Notebook: a nanobody against a MoaD/ThiS family protein from Chloroflexota

Target, a MoaD/ThiS family protein: MAIIVILPNALRPHAAYNERVFLEAATAEEAVTKLLARYPALETRLPSNLDSPPHGVALYRNGKDLRTLQGLATPLQNDDRLSIIVPEGDL

Starting design, a nanobody: QVQLVESGGGLVQAGGSLRLSCTASGRTSSIFLMAWFRQAPGKEREFLATVSLTLGITYYMDSVKGRFTISRDKGKNTVYLQMDSLKPEDTAVYYCTAYEFGYYITQYWGQGTQVTVSS

The predicted pose of the binder on its target:
Amino acid sequence: MAIIVILPNALRPHAAYNERVFLEAATAEEAVTKLLARYPALETRLPSNLDSPPHGVALYRNGKDLRTLQGLATPLQNDDRLSIIVPEGDL
Amino acid sequence: QVQLVESGGGLVQAGGSLRLSCTASGRTSSIFLMAWFRQAPGKEREFLATVSLTLGITYYMDSVKGRFTISRDKGKNTVYLQMDSLKPEDTAVYYCTAYEFGYYITQYWGQGTQVTVSS
């Protein structure tokens, strides 16, 4: 499935300044895995267990929080938009 | 809480091999991805390789592709980094990381293991 990952402003410098990343993925998990493999600099800029307080990023499919769907197992279809959301006060 | 413990580091001569391991413990049921990074003195942390624990998909940086192999132990939260044809430039602290999907996607870092490659 050809999908579009939408990056927040704060993460774009670590993804070659791209707002949108086009990926082939059948699930949200595959999309995240491929995104991090393509742009490893994101992995050094994500919130981690070393932060105080520790936190991370949220994922939305077509405006709907993955936690209300099937989480990382959420299926993707062609032209789906997977948005990465940085919680307020982070980065 | 997830804890990561790396092992297998040490001193090796150039051209030699080492196998690193990393075991995740604690609340590990939501871990979906594990990776290896390294940090040489005076340099930034460098991504090396990653493996999806659910999909089995691997990715490598070009600098280590063909020399390093990431693998996982089926049914366990343990990953390995087999390092062959080691060079003095591979001298670094090697870190294991893991990604958990909970309320957020959260990255965990291990304490690191030293690898020293003598010329």

Every structure and outcome here is computed by a structure prediction model, not measured, and real binding may differ. Residues are numbered sequentially along each chain as shown.

Step 1. The edit is Phe32 to Met, in CDR1 of the binder, and it is inferior by the score, so the working design remains the starting one. Phe32 packs against the target's Glu29, Val32 and Leu72. The model does not place the Met32 version reliably, so its new contacts cannot be read. Methionine is also non-polar but has no aromatic ring, and that flat surface may be what is missed.

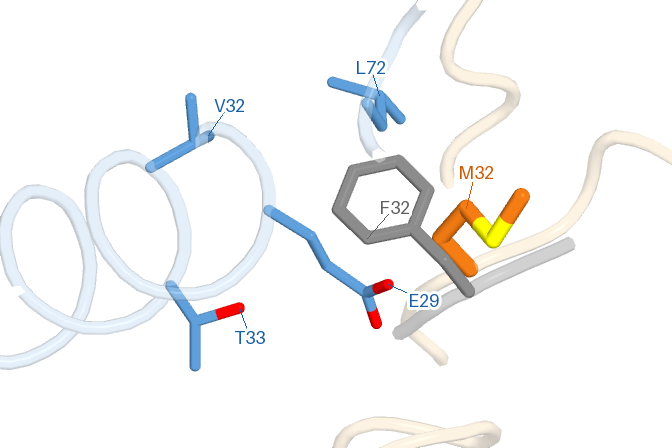
Close-up of Phe32 to Met, old side chain gray, new one orange, with the target's Glu29, Val32, Thr33 and Leu72 in blue. The close-ups each come from a single predicted structure, whose polar contacts are dashed; the description keeps to bonds found in a majority of the models.

Step 2. Three edits come together: Thr50 to Glu in CDR2, with Tyr99 to Phe and Ile105 to Val in CDR3. The trio is predicted to destabilize the complex, and none of it is kept. In the working design Thr50 only grazes the target's Ala37. Tyr99 packs on the target's Leu36, Glu43 and Leu46 and hydrogen-bonds to Glu43, while Ile105 packs on Val32 and Leu59 and pairs backbone to backbone with Val57. The edited complex has no dependable pose to compare. Valine is smaller than isoleucine and may fill its non-polar site less well, but the trio cannot be separated.

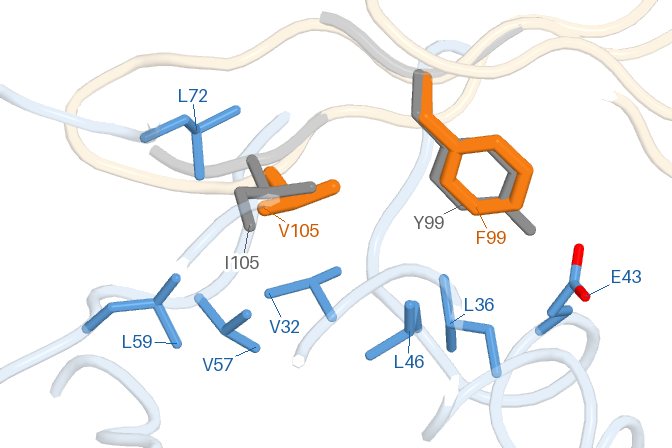
Close-up of Ile105 to Val and Tyr99 to Phe, laid onto the earlier design's pose, with the target's Val32, Leu36, Glu43, Leu46, Val57, Leu59 and Leu72.

Step 3. The edits are Phe32 to His in CDR1 and Tyr103 to Lys in CDR3. Predicted affinity decreases, and the working design is unchanged. Phe32 makes the contacts described in step 1, and Tyr103 lies against the target's Arg67. Where the new side chains settle is uncertain. Lys103 would bring a positive charge towards the positive Arg67, so repulsion is a plausible part of the loss, though His32 may share the blame.

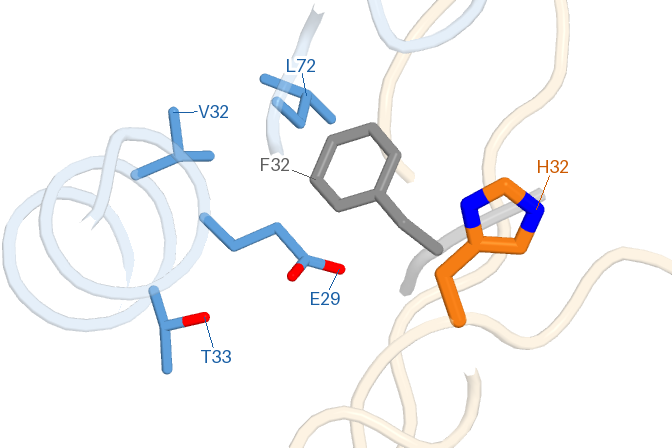
Close-up of Phe32 to His, with the target's Glu29, Val32, Thr33 and Leu72.

Step 4. Phe32 to Ile and Leu33 to Thr, both in CDR1, are joined by Tyr59 to Phe in CDR2. This set is inferior by the score and is dropped. Before the edits, Phe32 holds its place against Glu29, Val32 and Leu72 of the target, Leu33 packs on the target's Thr33, and Tyr59 packs on its Ala37. The model gives no trustworthy arrangement afterwards. Two of the edits remove non-polar bulk or an aromatic ring from CDR1, which may weaken packing there; the effect of each is not isolated.

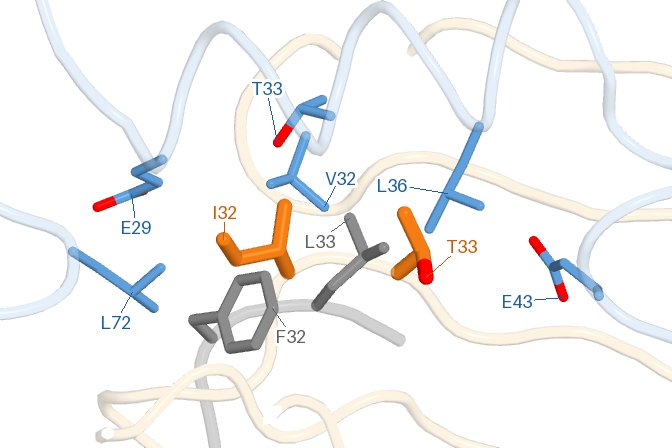
Close-up of Phe32 to Ile and Leu33 to Thr, with the target's Glu29, Val32, Thr33, Leu36, Glu43 and Leu72.

Step 5. Three CDR3 edits are made at once: Tyr99 to Leu, Phe101 to Tyr and Thr106 to Val. They are far superior by the score, and all three enter the working design. Leu99 gives up the hydrogen bond to the target's Glu43 and only skims Leu36, Glu43 and Leu46, where Tyr99 had packed. Tyr101 keeps Phe101's packing on the target's Gly71 and Leu72 and adds Leu59. Position 106 has only marginal contact before and after. One added contact beside several lost ones does not account for so large a gain, and the credit belongs to the trio.

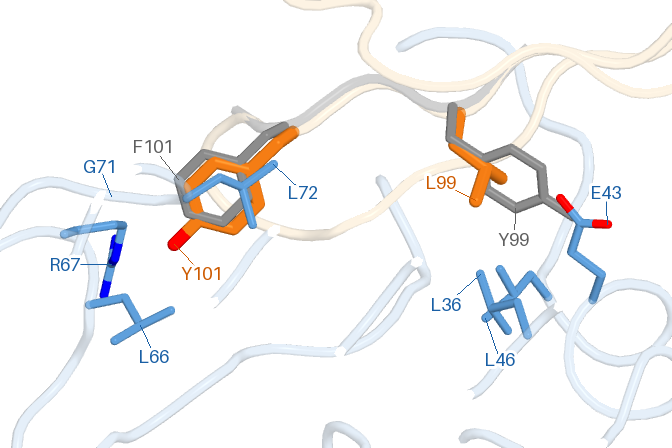
Close-up of Phe101 to Tyr and Tyr99 to Leu, with the target's Leu36, Glu43, Leu46, Leu66, Arg67, Gly71 and Leu72.

Step 6. The edits are Arg27 to Lys in CDR1, Tyr59 to Arg in CDR2 and Thr97 to Trp in CDR3. Computed binding goes down, and the working design stays as step 5 left it. Position 27 has no steady target contact either way. Tyr59 packs on the target's Thr33, Lys34 and Ala37; Arg59 keeps only Ala37 but forms a salt bridge with Glu43. Trp97 gains packing on Glu43, and Gln107 hydrogen-bonds to the backbone of the target's Leu46, while Phe47 loses Pro40. The new charge pair may not repay the lost ring packing, though the mixed contacts leave the result only partly explained.

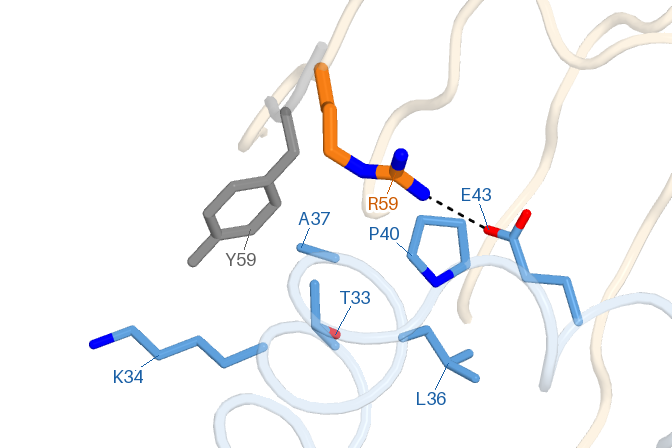
Close-up of Tyr59 to Arg, with the target's Thr33, Lys34, Leu36, Ala37, Pro40 and Glu43.

Step 7. Phe32 to Met in CDR1 is paired with Tyr59 to Ser in CDR2. The pair is predicted to destabilize the complex by a large margin, and neither is kept. Met32 still packs on the target's Val32 and Leu72 but loses Glu29. Ser59 merely brushes Ala37, where Tyr59 also packed on Thr33 and Lys34. Elsewhere, Ile105 loses Val32, and Gln107 loses its hydrogen bond to the backbone of the target's Glu43. Serine is probably too small to cover the surface that tyrosine covered, but Met32 may contribute too.

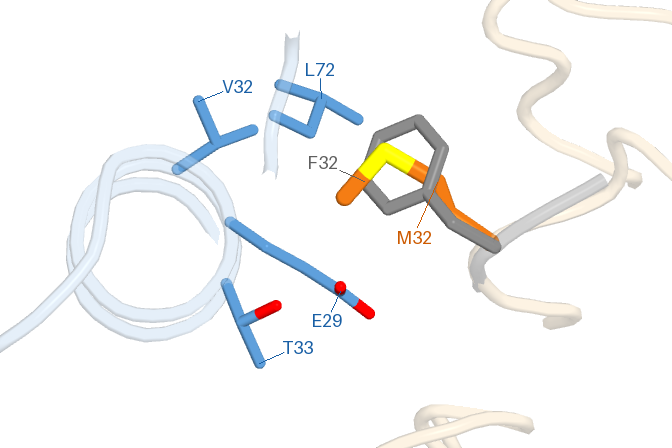
Close-up of Phe32 to Met, with the target's Glu29, Val32, Thr33 and Leu72.

Step 8. The edits are Phe32 to Ser in CDR1, with Tyr101 to Leu and Tyr103 to Arg in CDR3. Predicted affinity decreases greatly, and the working design does not change. Three aromatic residues are lost: Phe32 from its site at Glu29, Val32 and Leu72, Tyr101 from the target's Leu59, Gly71 and Leu72, and Tyr103 from Arg67. No settled pose shows what replaces them. Losing so much aromatic surface together is a likely cause, with no way to divide it among the three.

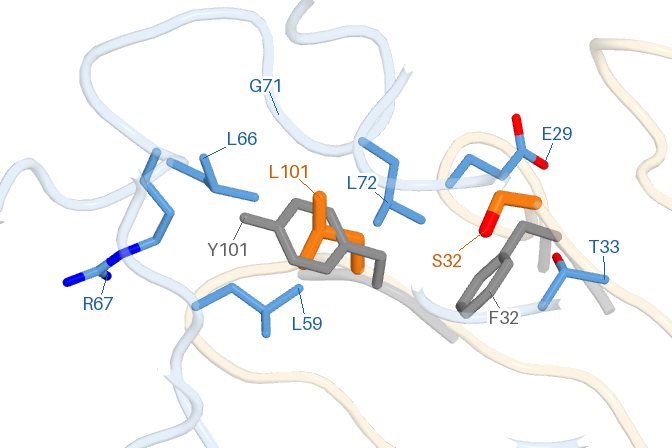
Close-up of Tyr101 to Leu and Phe32 to Ser, with the target's Glu29, Thr33, Leu59, Leu66, Arg67, Gly71 and Leu72.

Step 9. Leu55 to Ser in CDR2 comes with Leu99 to Pro and Tyr101 to Lys in CDR3. The set is far inferior by the score and is discarded. Leu55 packs on the target's Glu29 and Glu30, Leu99 sits lightly near Leu36, Glu43 and Leu46, and Tyr101 packs on Leu59, Gly71 and Leu72. The edited contacts cannot be read with confidence. A charged lysine seems a poor replacement for a ring beside two leucines, but the other edits may matter as much.

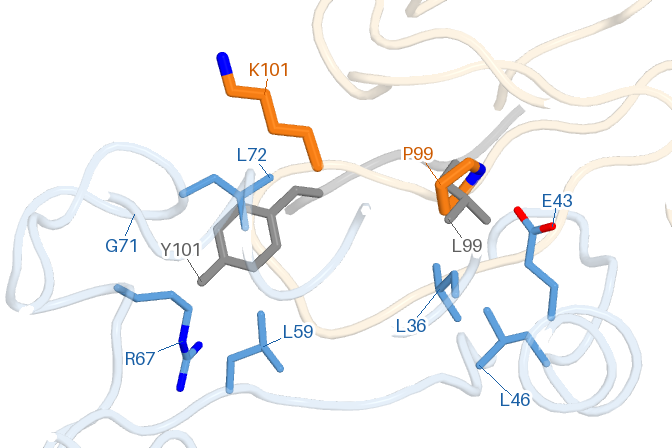
Close-up of Tyr101 to Lys and Leu99 to Pro, laid onto the earlier design's pose, with the target's Leu36, Glu43, Leu46, Leu59, Arg67, Gly71 and Leu72.

Step 10. The edits are Glu100 to Val and Tyr108 to Leu, both in CDR3. Together they are predicted to stabilize the complex, and both join the working design. Position 100 has no steady target contact before or after. Leu108 packs on the target's Asn49, which Tyr108 had only grazed. In CDR2, Leu55 gains packing on the target's Thr33, and Tyr59 gains packing on Leu36 and a hydrogen bond to Glu43. The fuller contacts fit the gain, but do not show which edit brings it.

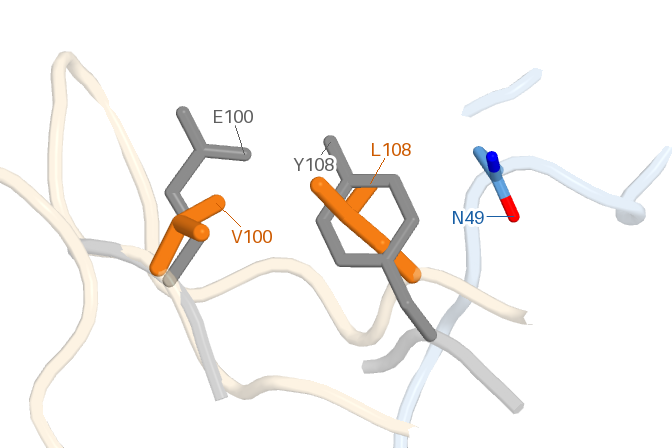
Close-up of Tyr108 to Leu and Glu100 to Val, with the target's Asn49.

Step 11. Tyr59 to Phe, in CDR2, is tried alone. Computed binding is essentially unchanged, and the working design keeps Tyr59. Phe59 still packs on the target's Leu36, Ala37 and Pro40, but loses both the packing on Glu43 and the hydrogen bond to it. The ring therefore seems to do most of the work here, with the hydroxyl adding little.

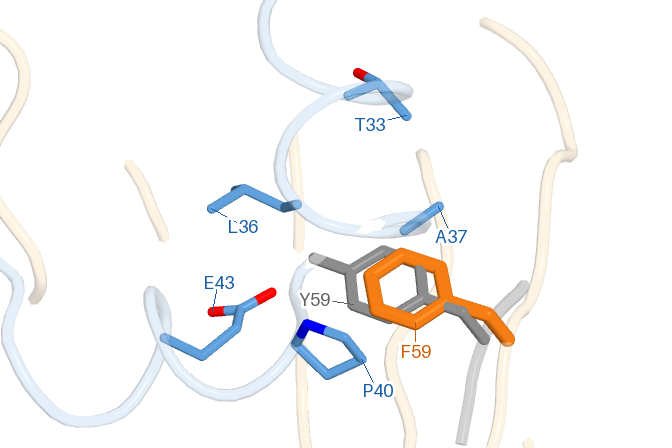
Close-up of Tyr59 to Phe, with the target's Thr33, Leu36, Ala37, Pro40 and Glu43.

Step 12. Two CDR3 edits, Leu99 to Ala and Ile105 to Ser, are made together. They are far inferior by the score and go no further. Leu99 now packs on the target's Leu46; Ile105 packs on Val32, Val57 and Leu59 and pairs with Val57 through the backbone. The edited version has no reliable pose. Both replacements are smaller, and serine is polar as well, so a loss of non-polar packing is the likely reason, shared in unknown proportion.

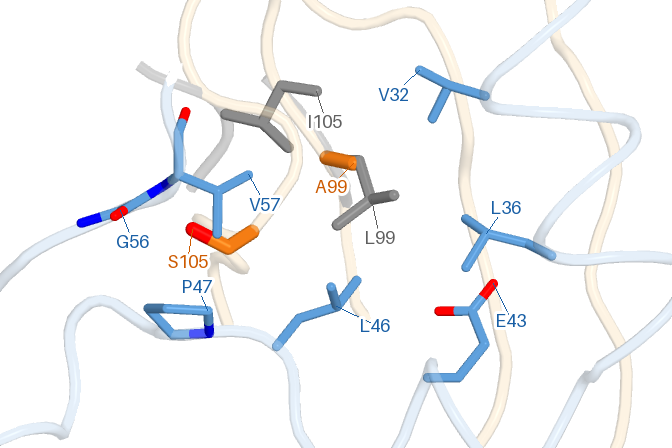
Close-up of Ile105 to Ser and Leu99 to Ala, laid onto the earlier design's pose, with the target's Val32, Leu36, Glu43, Leu46, Pro47, Gly56 and Val57.

Step 13. The single edit is Tyr59 to Leu in CDR2. Predicted affinity decreases, and Tyr59 stays. Leu59 packs on the target's Ala37 and Pro40 but loses Leu36 and Glu43, including the hydrogen bond. The backbone of Trp109 gains a hydrogen bond to the target's Asn49, which does not rescue the score. As Phe59 holds level without the hydrogen bond, the missing ring is the likelier cause.

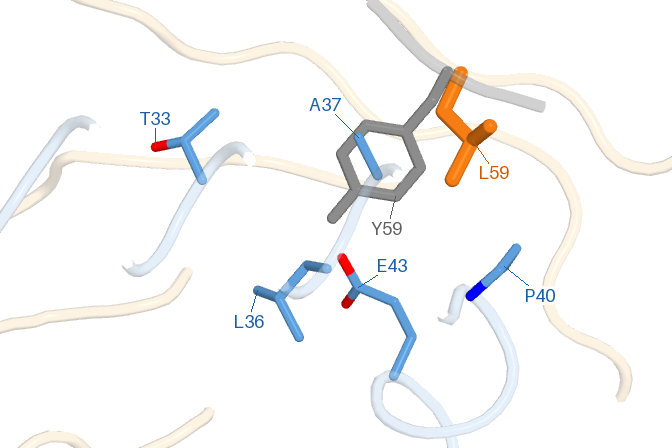
Close-up of Tyr59 to Leu, with the target's Thr33, Leu36, Ala37, Pro40 and Glu43.

Step 14. Phe32 to Tyr in CDR1 is combined with Tyr101 to Asn and Tyr104 to Phe in CDR3. The trio is predicted to destabilize the complex strongly, and none is adopted. Tyr32 loses the target's Val32, and Asn101 keeps Leu72 but loses Gly71. Phe104 holds Gly56, Val57 and Ala58 and adds Pro87. Elsewhere, Tyr59 loses Glu43, Leu99 loses Leu46 and Ile105 loses Val32. Small, polar Asn101 is a plausible weak point, but the losses are spread too widely to assign.

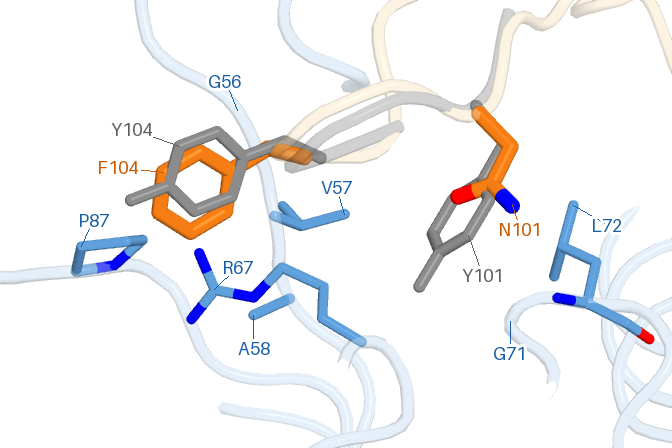
Close-up of Tyr104 to Phe and Tyr101 to Asn, with the target's Gly56, Val57, Ala58, Arg67, Gly71, Leu72 and Pro87.

Step 15. Two CDR2 edits, Leu55 to Arg and Tyr59 to Ile, are made together. The pair is inferior by the score, and the working design stands. Arg55 forms a salt bridge with the target's Glu30 but no longer packs on Glu29 or Thr33. Ile59 keeps Leu36, Ala37 and Pro40 and loses Glu43 with its hydrogen bond. Ile105 also loses Val32. The charge pair apparently does not repay the lost packing.

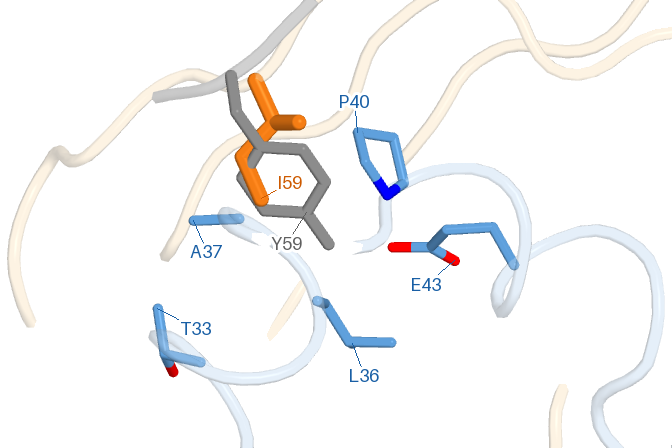
Close-up of Tyr59 to Ile, with the target's Thr33, Leu36, Ala37, Pro40 and Glu43.

Step 16. Tyr104 to Gly, in CDR3, is a single edit. It is superior by the score, and Gly104 enters the working design. Tyr104 packs on the target's Gly56, Val57 and Ala58; Gly104, with no side chain, only touches the edge of His55, Gly56 and Val57. Ile105 loses its packing on Val57, and the backbone of Trp109 gains a hydrogen bond to Asn49. That bond also appears in steps 13 and 14, which fare worse, so the contacts do not explain the gain. A large side chain is evidently not needed here.

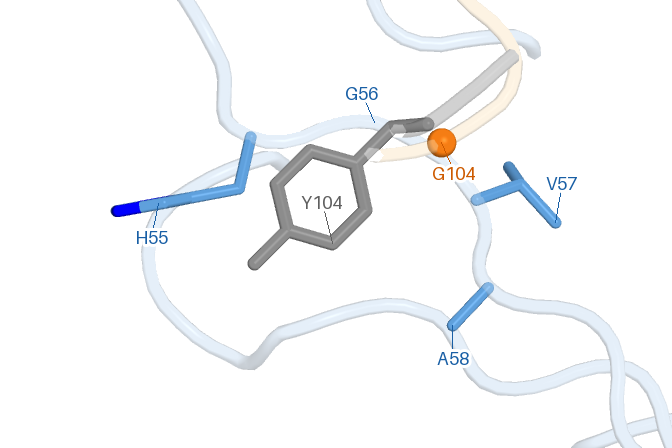
Close-up of Tyr104 to Gly, with the target's His55, Gly56, Val57 and Ala58.

Step 17. The edits are Ile31 to Thr in CDR1, Thr54 to Ser in CDR2 and Leu108 to Tyr in CDR3, the last restoring the starting residue. Computed binding goes up, and all three are carried forward. Position 31 has no steady target contact in either form. Ser54 keeps the hydrogen bond to the target's Glu29 without Thr54's packing, and Tyr108 packs on Asn49 as Leu108 did. Leu33 gains packing on the target's Thr33. These small shifts leave the gain largely unexplained, and it belongs to the three together.

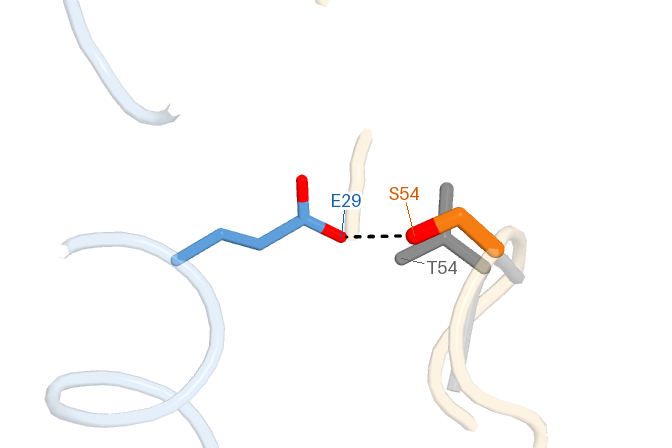
Close-up of Thr54 to Ser, with the target's Glu29.

Step 18. Ile105 to Ala, in CDR3, is tested alone. It is far inferior by the score, and Ile105 stays. Ala105 keeps the backbone pairing with the target's Val57 but loses the packing on Val32 and Leu59, and Tyr59 loses its packing on Glu43. With the pairing intact, the likely cause is that alanine is too small to fill the non-polar site.

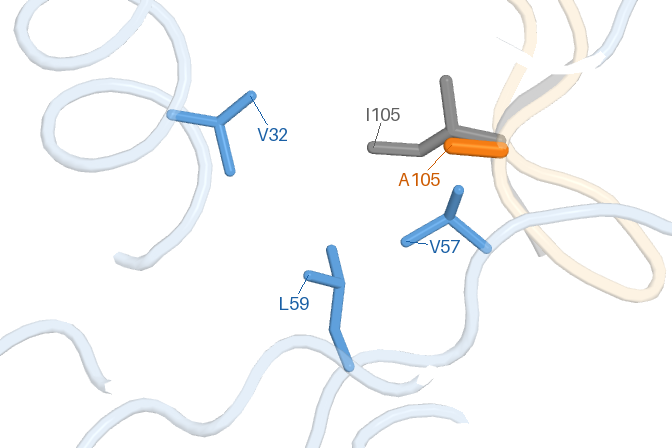
Close-up of Ile105 to Ala, with the target's Val32, Val57 and Leu59.

The best design overall is the one reached at step 17, far superior to the starting design by the score.

Final design: QVQLVESGGGLVQAGGSLRLSCTASGRTSSTFLMAWFRQAPGKEREFLATVSLSLGITYYMDSVKGRFTISRDKGKNTVYLQMDSLKPEDTAVYYCTALVYGYGIVQYWGQGTQVTVSS

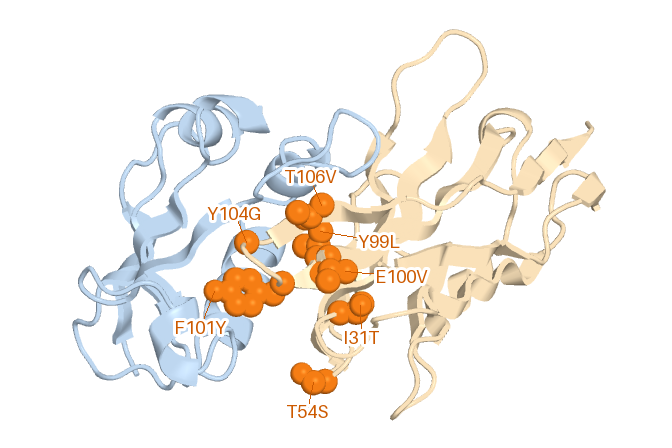
The whole final complex, target pale blue and binder pale orange, with the side chains that differ from the start as orange spheres.

What this target wants from a binder, as far as the predictions favor it, is non-polar and aromatic packing backed by a few hydrogen bonds. The clearest position is 105: isoleucine fills a site between the target's Val32 and Leu59, and alanine alone costs a great deal. Position 59 favors an aromatic ring against Leu36, Ala37 and Pro40; tyrosine and phenylalanine score alike, and leucine is worse.

Position 32 favors phenylalanine. Met, tried alone, is worse, and His, Ile, Ser and Tyr all sit in losing sets. Other positions are less certain because their edits came in groups. Tyrosine at 101 and leucine at 99 arrive in a strongly favored set, and every later set that replaces either one loses. Leucine at 55 also looks worth keeping. At 108, tyrosine and leucine each appear in a favored set, so the choice is open. At 104, glycine is favored over tyrosine.

Hydrogen bonds from Ser54 to Glu29 and from Gln107 to the backbone of Glu43 complete the final interface, though no edit tests Gln107.

The predictions advise against shrinking the side chain at 105 or removing the ring at 59. They also give no support for trading packing for a salt bridge at 55 or 59, or for placing a positive charge near Arg67 at 103, though those edits were never tested alone.